# Design review: a minibinder against a Halieaceae carrier domain

A helical methionine, flanked by leucines and bordered by serines and acidic side chains, marks this site on a carrier domain-containing protein from Halieaceae. The starting design, a 94-residue minibinder, faced it with its second and third helices. All structures and outcomes here were computed, and none was verified by experiment.

Target sequence: MADYQSCLAFLCELLQKYNRKRVMINENTGLVTDLGLSSLEVMEVIEQIEDHYDISIPLNILPDVNTVADLARKIRDINS

Starting design: DEEELEKIFEEMAREINRAIKEVIKEFFDYIYENGLKLTPELVIKLIRAIRRAVLKILKRYVKKYGLPEEIVEKWAKFILSILLFYEDYLYALL

Predicted starting complex, target first:
């Protein structure tokens, strides 16, 4: 079972691959607004999370996910 | 040009449709041949297999034709709508 802090740590490390703007990545970082992820990049990130946790993340949650914290909470909830 | 992009999109869409049908067929053939029951774990594997196949095709077309970012975003949103449809449908089987 993944807790919030472990999910957050994993996401911050994963998202460094997409950190073209070299911003500080923390729980408040916006996936689109701060990192500028495209729709394809978001789906790639989701795939990598699914592979790491061996889970399926419903894509219908994406409208509710704006920040790293939002995504971490969804991952925790799916693993709970 | 717009006409050429439409032709490429239709080609990709046909390939995606065939890939989804093949993945689903292979999945259910495997279930029937082995006397398995449809479980949440198997449905999750099917959903992930469909996503993997579809995203792989999109990425191949983006690279092959050097699609501009605006076009890639439009096609990725279309792809997202297809994936949303299949995940809703497949989860409903449980």
């Amino acid at each position: 079972m993944a807790d919030y802090q472990s999910c957050l740590a994993f996401l911050c490390e994963l998202l460094q691959k997409y950190n073209r703007k070299r911003v500080m990545i923390n729980e408040n970082t916006g996936l689109v607004t701060d990192l500028g992820l495209s729709s394809l990049e978001v789906m790639e990130v989701i795939e990598q999370i699914e592979d790491h946790y061996d889970i399926s993340i419903p894509l219908n949650i994406l409208p509710d996910v704006n920040t790293v914290a939002d995504l971490a909470r969804k991952i925790r909830d799916i693993n709970s | 040009d717009e006409e050429e992009l439409e032709k490429i999109f239709e080609e990709m869409a046909r390939e995606i449709n065939r890939a989804i049908k093949e993945v689903i067929k292979e999945f259910f053939d495997y279930i029937y041949e082995n006397g398995l029951k449809l479980t949440p774990e198997l449905v999750i594997k099917l959903i992930r297999a469909i996503r993997r196949a579809v995203l792989k095709i999109l990425k191949r077309y983006v690279k092959k034709y050097g699609l501009p970012e605006e076009i890639v975003e439009k096609w990725a949103k279309f792809i997202l709508s297809i994936l949303l449809f299949y995940e809703d449908y497949l989860y409903a089987l449980l």

Each variant was made from the running best and compared with it. Replacements always refer to binder residues.

## Helix 2 and the acidic border

The first variant was K59L + I79A. Binder K59 lay against target L40 and formed a salt bridge with target E44, while I79 had no lasting contact. The predicted change in binding was a decrease. The leucine still met target L40, as did binder V72 now, but the salt bridge was gone. Losing that charge pair may explain the result, although I79A could have contributed.

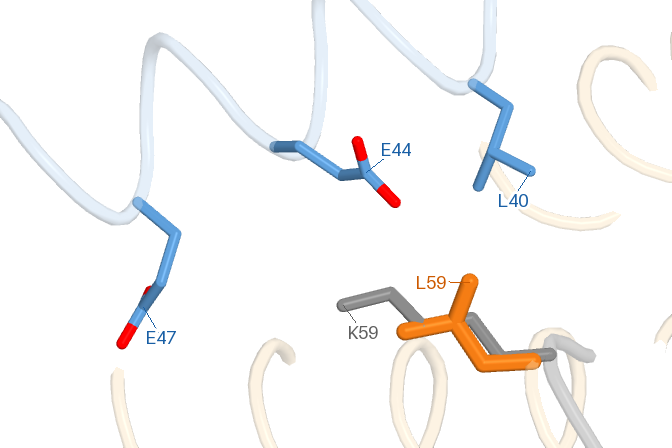
K59L near target L40, E44 and E47, with the old side chain gray, the new one orange and target residues blue. Only one of the repeated predictions is pictured each time, with dashes for its possible hydrogen bonds; the text follows the consensus of the predictions, so the two can differ.

In R51S + L58W, the arginine being replaced paired with target E50, hydrogen-bonded to the backbone of target I57 and rested on target L59. Binder L58 only grazed target L40. Relative to the running best, the variant was predicted to bind worse. The tryptophan reached target S39 and L40, but the serine held nothing, presumably being too short to span the gap. The starting design stayed.

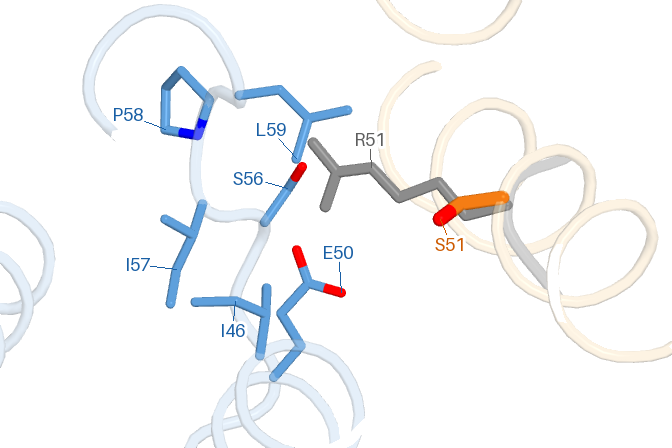
R51S with target E50, I57, L59 and their neighbors.

## Helix 3, from target S39 to N60

E73Q altered a glutamate that sat against target S39 and hydrogen-bonded to both its side chain and its backbone. In terms of modelled binding, this was a large step backward, and no reliable pose emerged. Glutamine is nearly the same size, so the charge probably mattered: a carboxylate is well suited to accepting bonds from a hydroxyl and a backbone amide together.

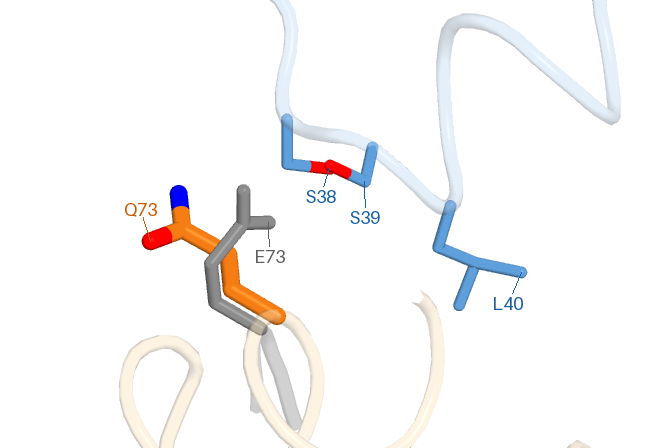
E73Q, laid onto the earlier design's pose, beside target S38, S39 and L40.

E87K reversed the charge of a residue that touched target P58 and L59 and bonded to the backbone of target L59 and N60. The expectation was that it left binding about unchanged. The lysine only brushed that stretch, while binder I44, I47 and R48 found new contacts with target P58, L59 and S56, respectively. This rearrangement may have offset the losses. The replacement was not kept.

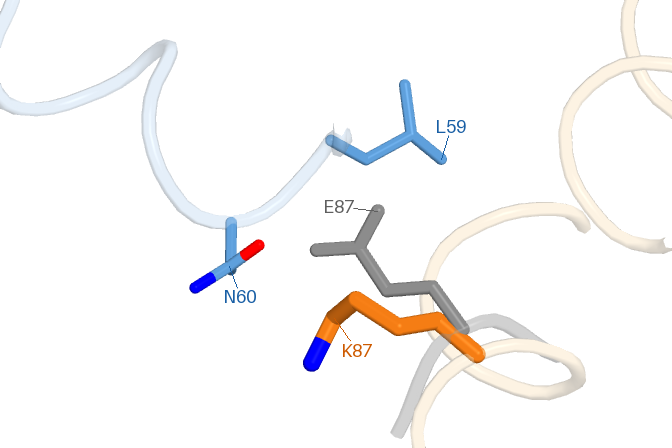
E87K near target L59 and N60, with the old binder laid onto the new pose.

D88I modified an aspartate in marginal contact with target N60, and predicted affinity fell. The isoleucine made no persistent contact. A polar side chain may suit this edge better, but so faint an original contact explains little.

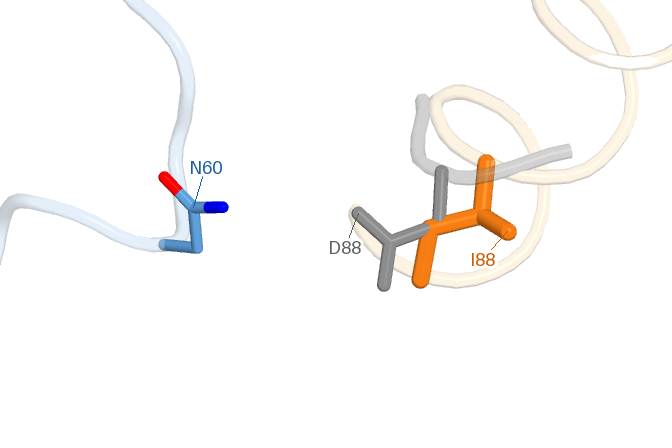
D88I beside target N60.

Next came L80I + L84I. Binder L80 lay against target M43 and L59, and L84 against target L59 and N60. The computed change in binding was an increase, and the pair became the running best. I80 now met target S39 and M43, and I84 kept its predecessor's partners. Binder R51 also reached target M43, and D88 bonded to target N60. Branching nearer the backbone may have seated the helix better while keeping the surface hydrophobic, though neither replacement was tested alone.

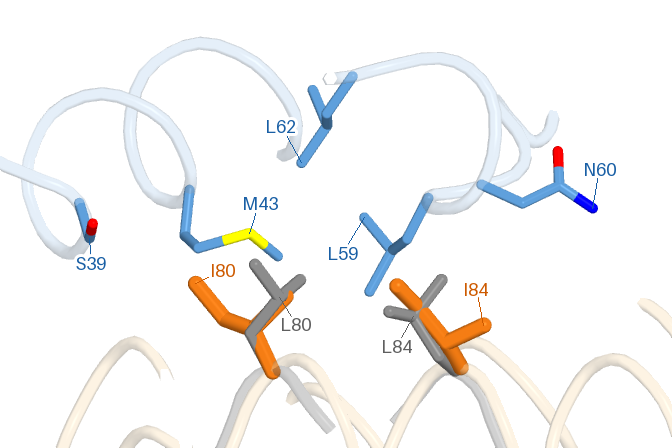
L80I + L84I among target S39, M43, L59, N60 and L62.

I31L + L83I combined a helix 1 position away from the target with a leucine resting on target L59. This variant was predicted to bind worse than the running best. I83 still touched target L59, but binder D88 lost its bond to target N60. Either replacement might have shifted the helices, and the contacts offered no clear cause.

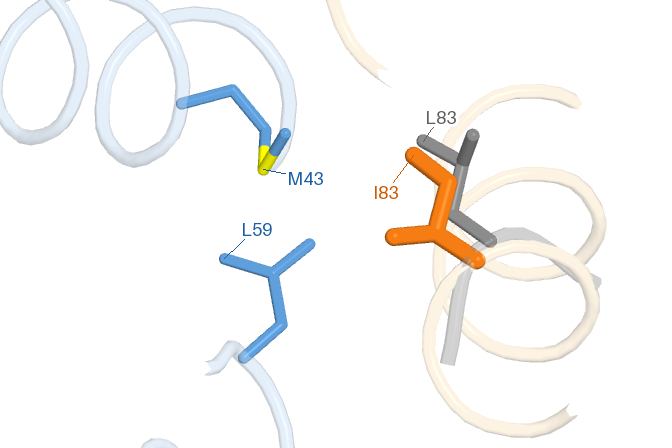
L83I near target M43 and L59.

E73Q + I80Q changed both the glutamate bonded to target S39 and the isoleucine against target S39 and M43. For predicted binding, it was a major setback, again without a dependable pose. E73Q had done as much alone, so the cost of a polar residue at position 80 could not be judged.

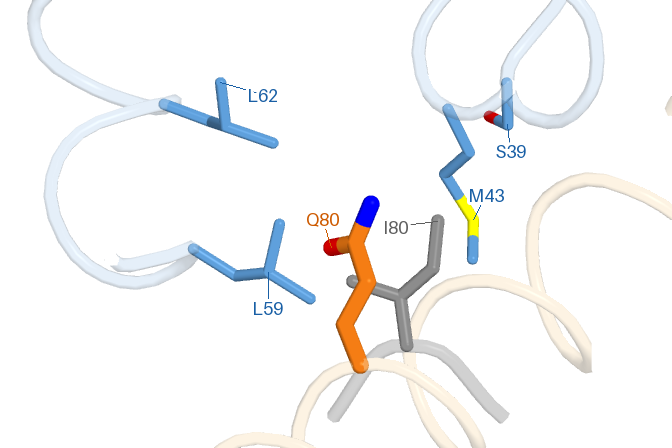
I80Q with target S39, M43, L59 and L62.

In L58M + I84H, binder L58 had been skimming target L40, and I84 had been lying on target L59 and N60. The model suggested that the pair greatly weakened binding. The methionine settled against target L40 and the histidine kept the same neighbors, but binder R51 left target M43 and D88 lost its bond to target N60. A polar ring may fit poorly against target L59, although the methionine could share the blame.

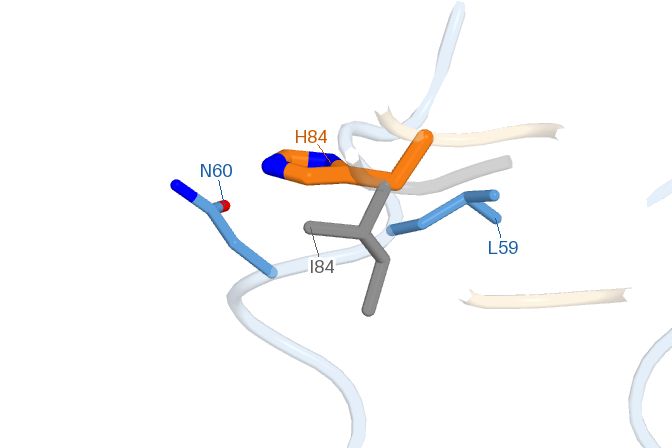
I84H beside target L59 and N60.

## The target loop from D54 to P58 and its flanks

I44G removed a binder side chain that leaned on target S56. Predicted affinity rose, and the variant became the running best. The glycine scarcely met the serine, but binder R48 now lay against target I55 and bonded to its backbone, and E87 regained contact with target P58. Glycine usually costs helix stability, yet here the space it freed may have let the target loop approach more closely.

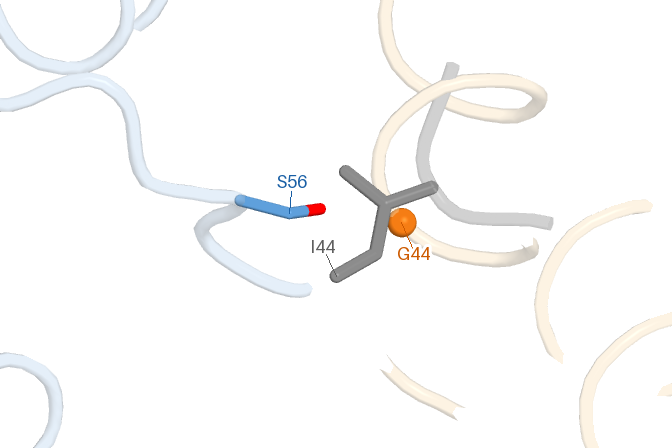
I44G opposite target S56.

K59L + E87Q replaced the lysine engaging target L40 and E44, along with the glutamate touching target P58 and bonding to the backbone of target L59 and N60. The calculated change in binding was a decrease. The glutamine still bonded to both residues, whereas the leucine kept only target L40. Since position 87 had tolerated even lysine, the missing salt bridge to target E44 was the likelier cause.

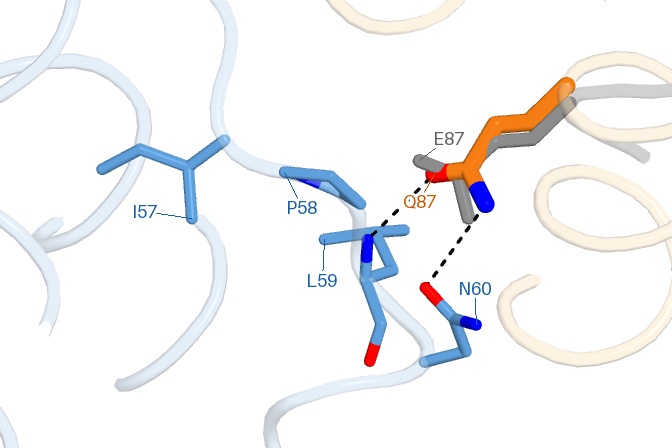
E87Q with target I57, P58, L59 and N60.

R51K + I79A followed. Binder R51 touched target M43 and L59, paired with target E50 and bonded to the backbone of target I57, while I79 remained out of contact. Relative to the running best, the variant was expected to bind better, and both replacements were carried forward. The lysine kept the salt bridge and backbone bond and added a bond to target S56. The alanine lightly touched target M43, and binder L58 and V72 closed onto target L40. Smaller side chains may have allowed a closer fit, but the credit could not be divided.

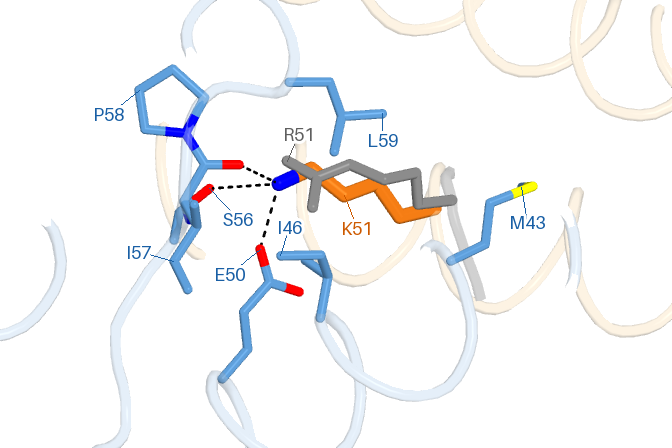
R51K with target M43, E50, S56, I57 and their neighbors.

## Across target S39, L40 and M43

K51Y + V72A exchanged the lysine holding target E50, S56 and I57, and the valine against target L40. In terms of predicted binding, it was a step backward. The tyrosine lay among target M43, I46, E47 and L59 and bonded to the backbone of target M43, but the lysine's polar links vanished, and the alanine fell short of target L40. Aromatic packing apparently did not repay those combined losses.

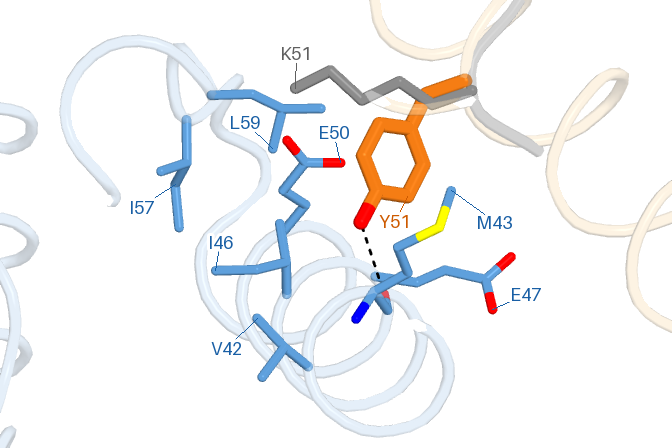
K51Y among target M43, I46, E47, E50 and L59.

E73P + L83T changed the glutamate bonded to target S39 and the leucine on target L59. The prediction was that it weakened binding sharply. The threonine still reached target L59, but the proline hardly met target S39. Proline lacks the carboxylate and can distort a helix, so the result fitted the earlier sensitivity at position 73, though L83T may have added to it.

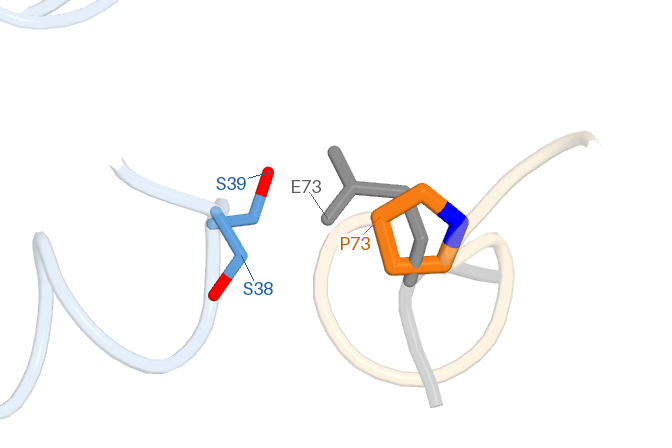
E73P near target S38 and S39.

A79L + Y91G modified two residues that only brushed the target, at M43 and S56 respectively. Computed affinity held roughly steady, and the running best stayed. Neither new residue kept a contact, and binder K51 lost its bond to target S56. Both positions appeared peripheral, unless their effects cancelled.

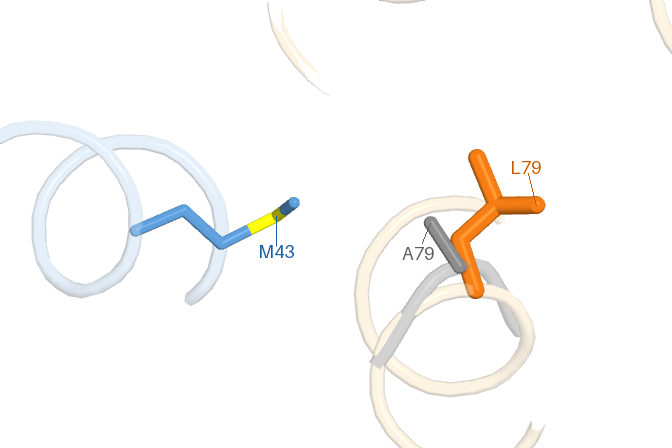
A79L near target M43.

K51T + K59R replaced the lysine linked to target E50, S56 and I57, and the lysine engaging target L40 and E44. The predicted change in binding was a decrease. The threonine only grazed target M43 and L59, and the arginine made no salt bridge with target E44 despite its charge. Losing both ion pairs probably outweighed new hydrogen bonds from binder G44 and E87.

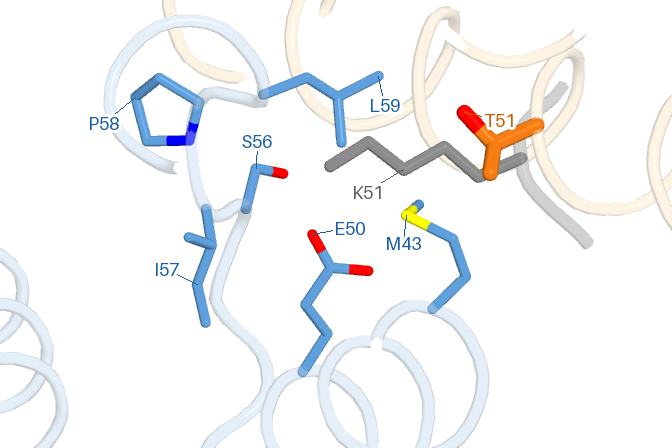
K51T with target M43, E50, S56, I57 and L59.

## The whole interface

The best design overall came from the R51K + I79A variant and carried I44G + R51K + I79A + L80I + L84I. It was predicted to bind far better than the starting design, with a confidently modelled interface.

Final design: DEEELEKIFEEMAREINRAIKEVIKEFFDYIYENGLKLTPELVGKLIRAIKRAVLKILKRYVKKYGLPEEIVEKWAKFAISILIFYEDYLYALL

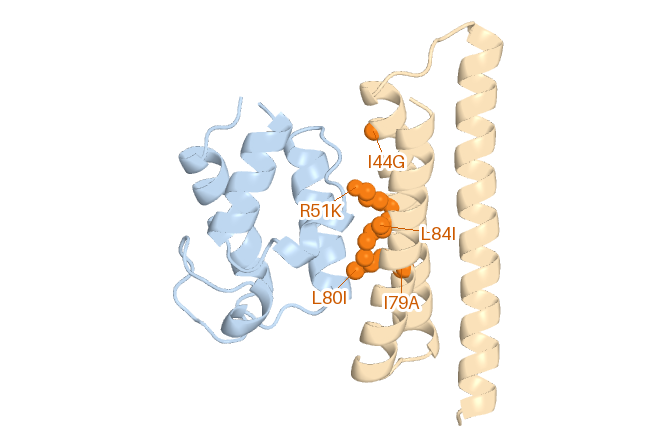
The final complex, with the target pale blue, the binder pale orange and side chains that differ from the start as orange spheres.

## What the target wants

The predictions favored a glutamate at binder position 73, bonded to target S39. Every variant that replaced it did far worse, including glutamine alone.

Over the hydrophobic center, they favored aliphatic side chains: I80, L83 and I84 against target M43 and L59, with L55 also on target M43, and L58, V72 and A76 around target L40. Variants with polar residues at 80, 83 or 84 fared badly, though each carried another replacement.

Along the acidic border, the favored arrangement used long basic side chains, with K51 reaching target E50, K59 reaching target E44, and K45 and R48 meeting target D54. Binder R48 also paired with target D51. Opposite target S56, glycine was preferred to isoleucine at position 44, while positions 79, 87 and 91 looked more permissive.

The predictions argued against removing the carboxylate at 73 or putting isoleucine at 88. Less directly, they discouraged short or aromatic residues at 51 and any replacement at 59 that gave up the salt bridge.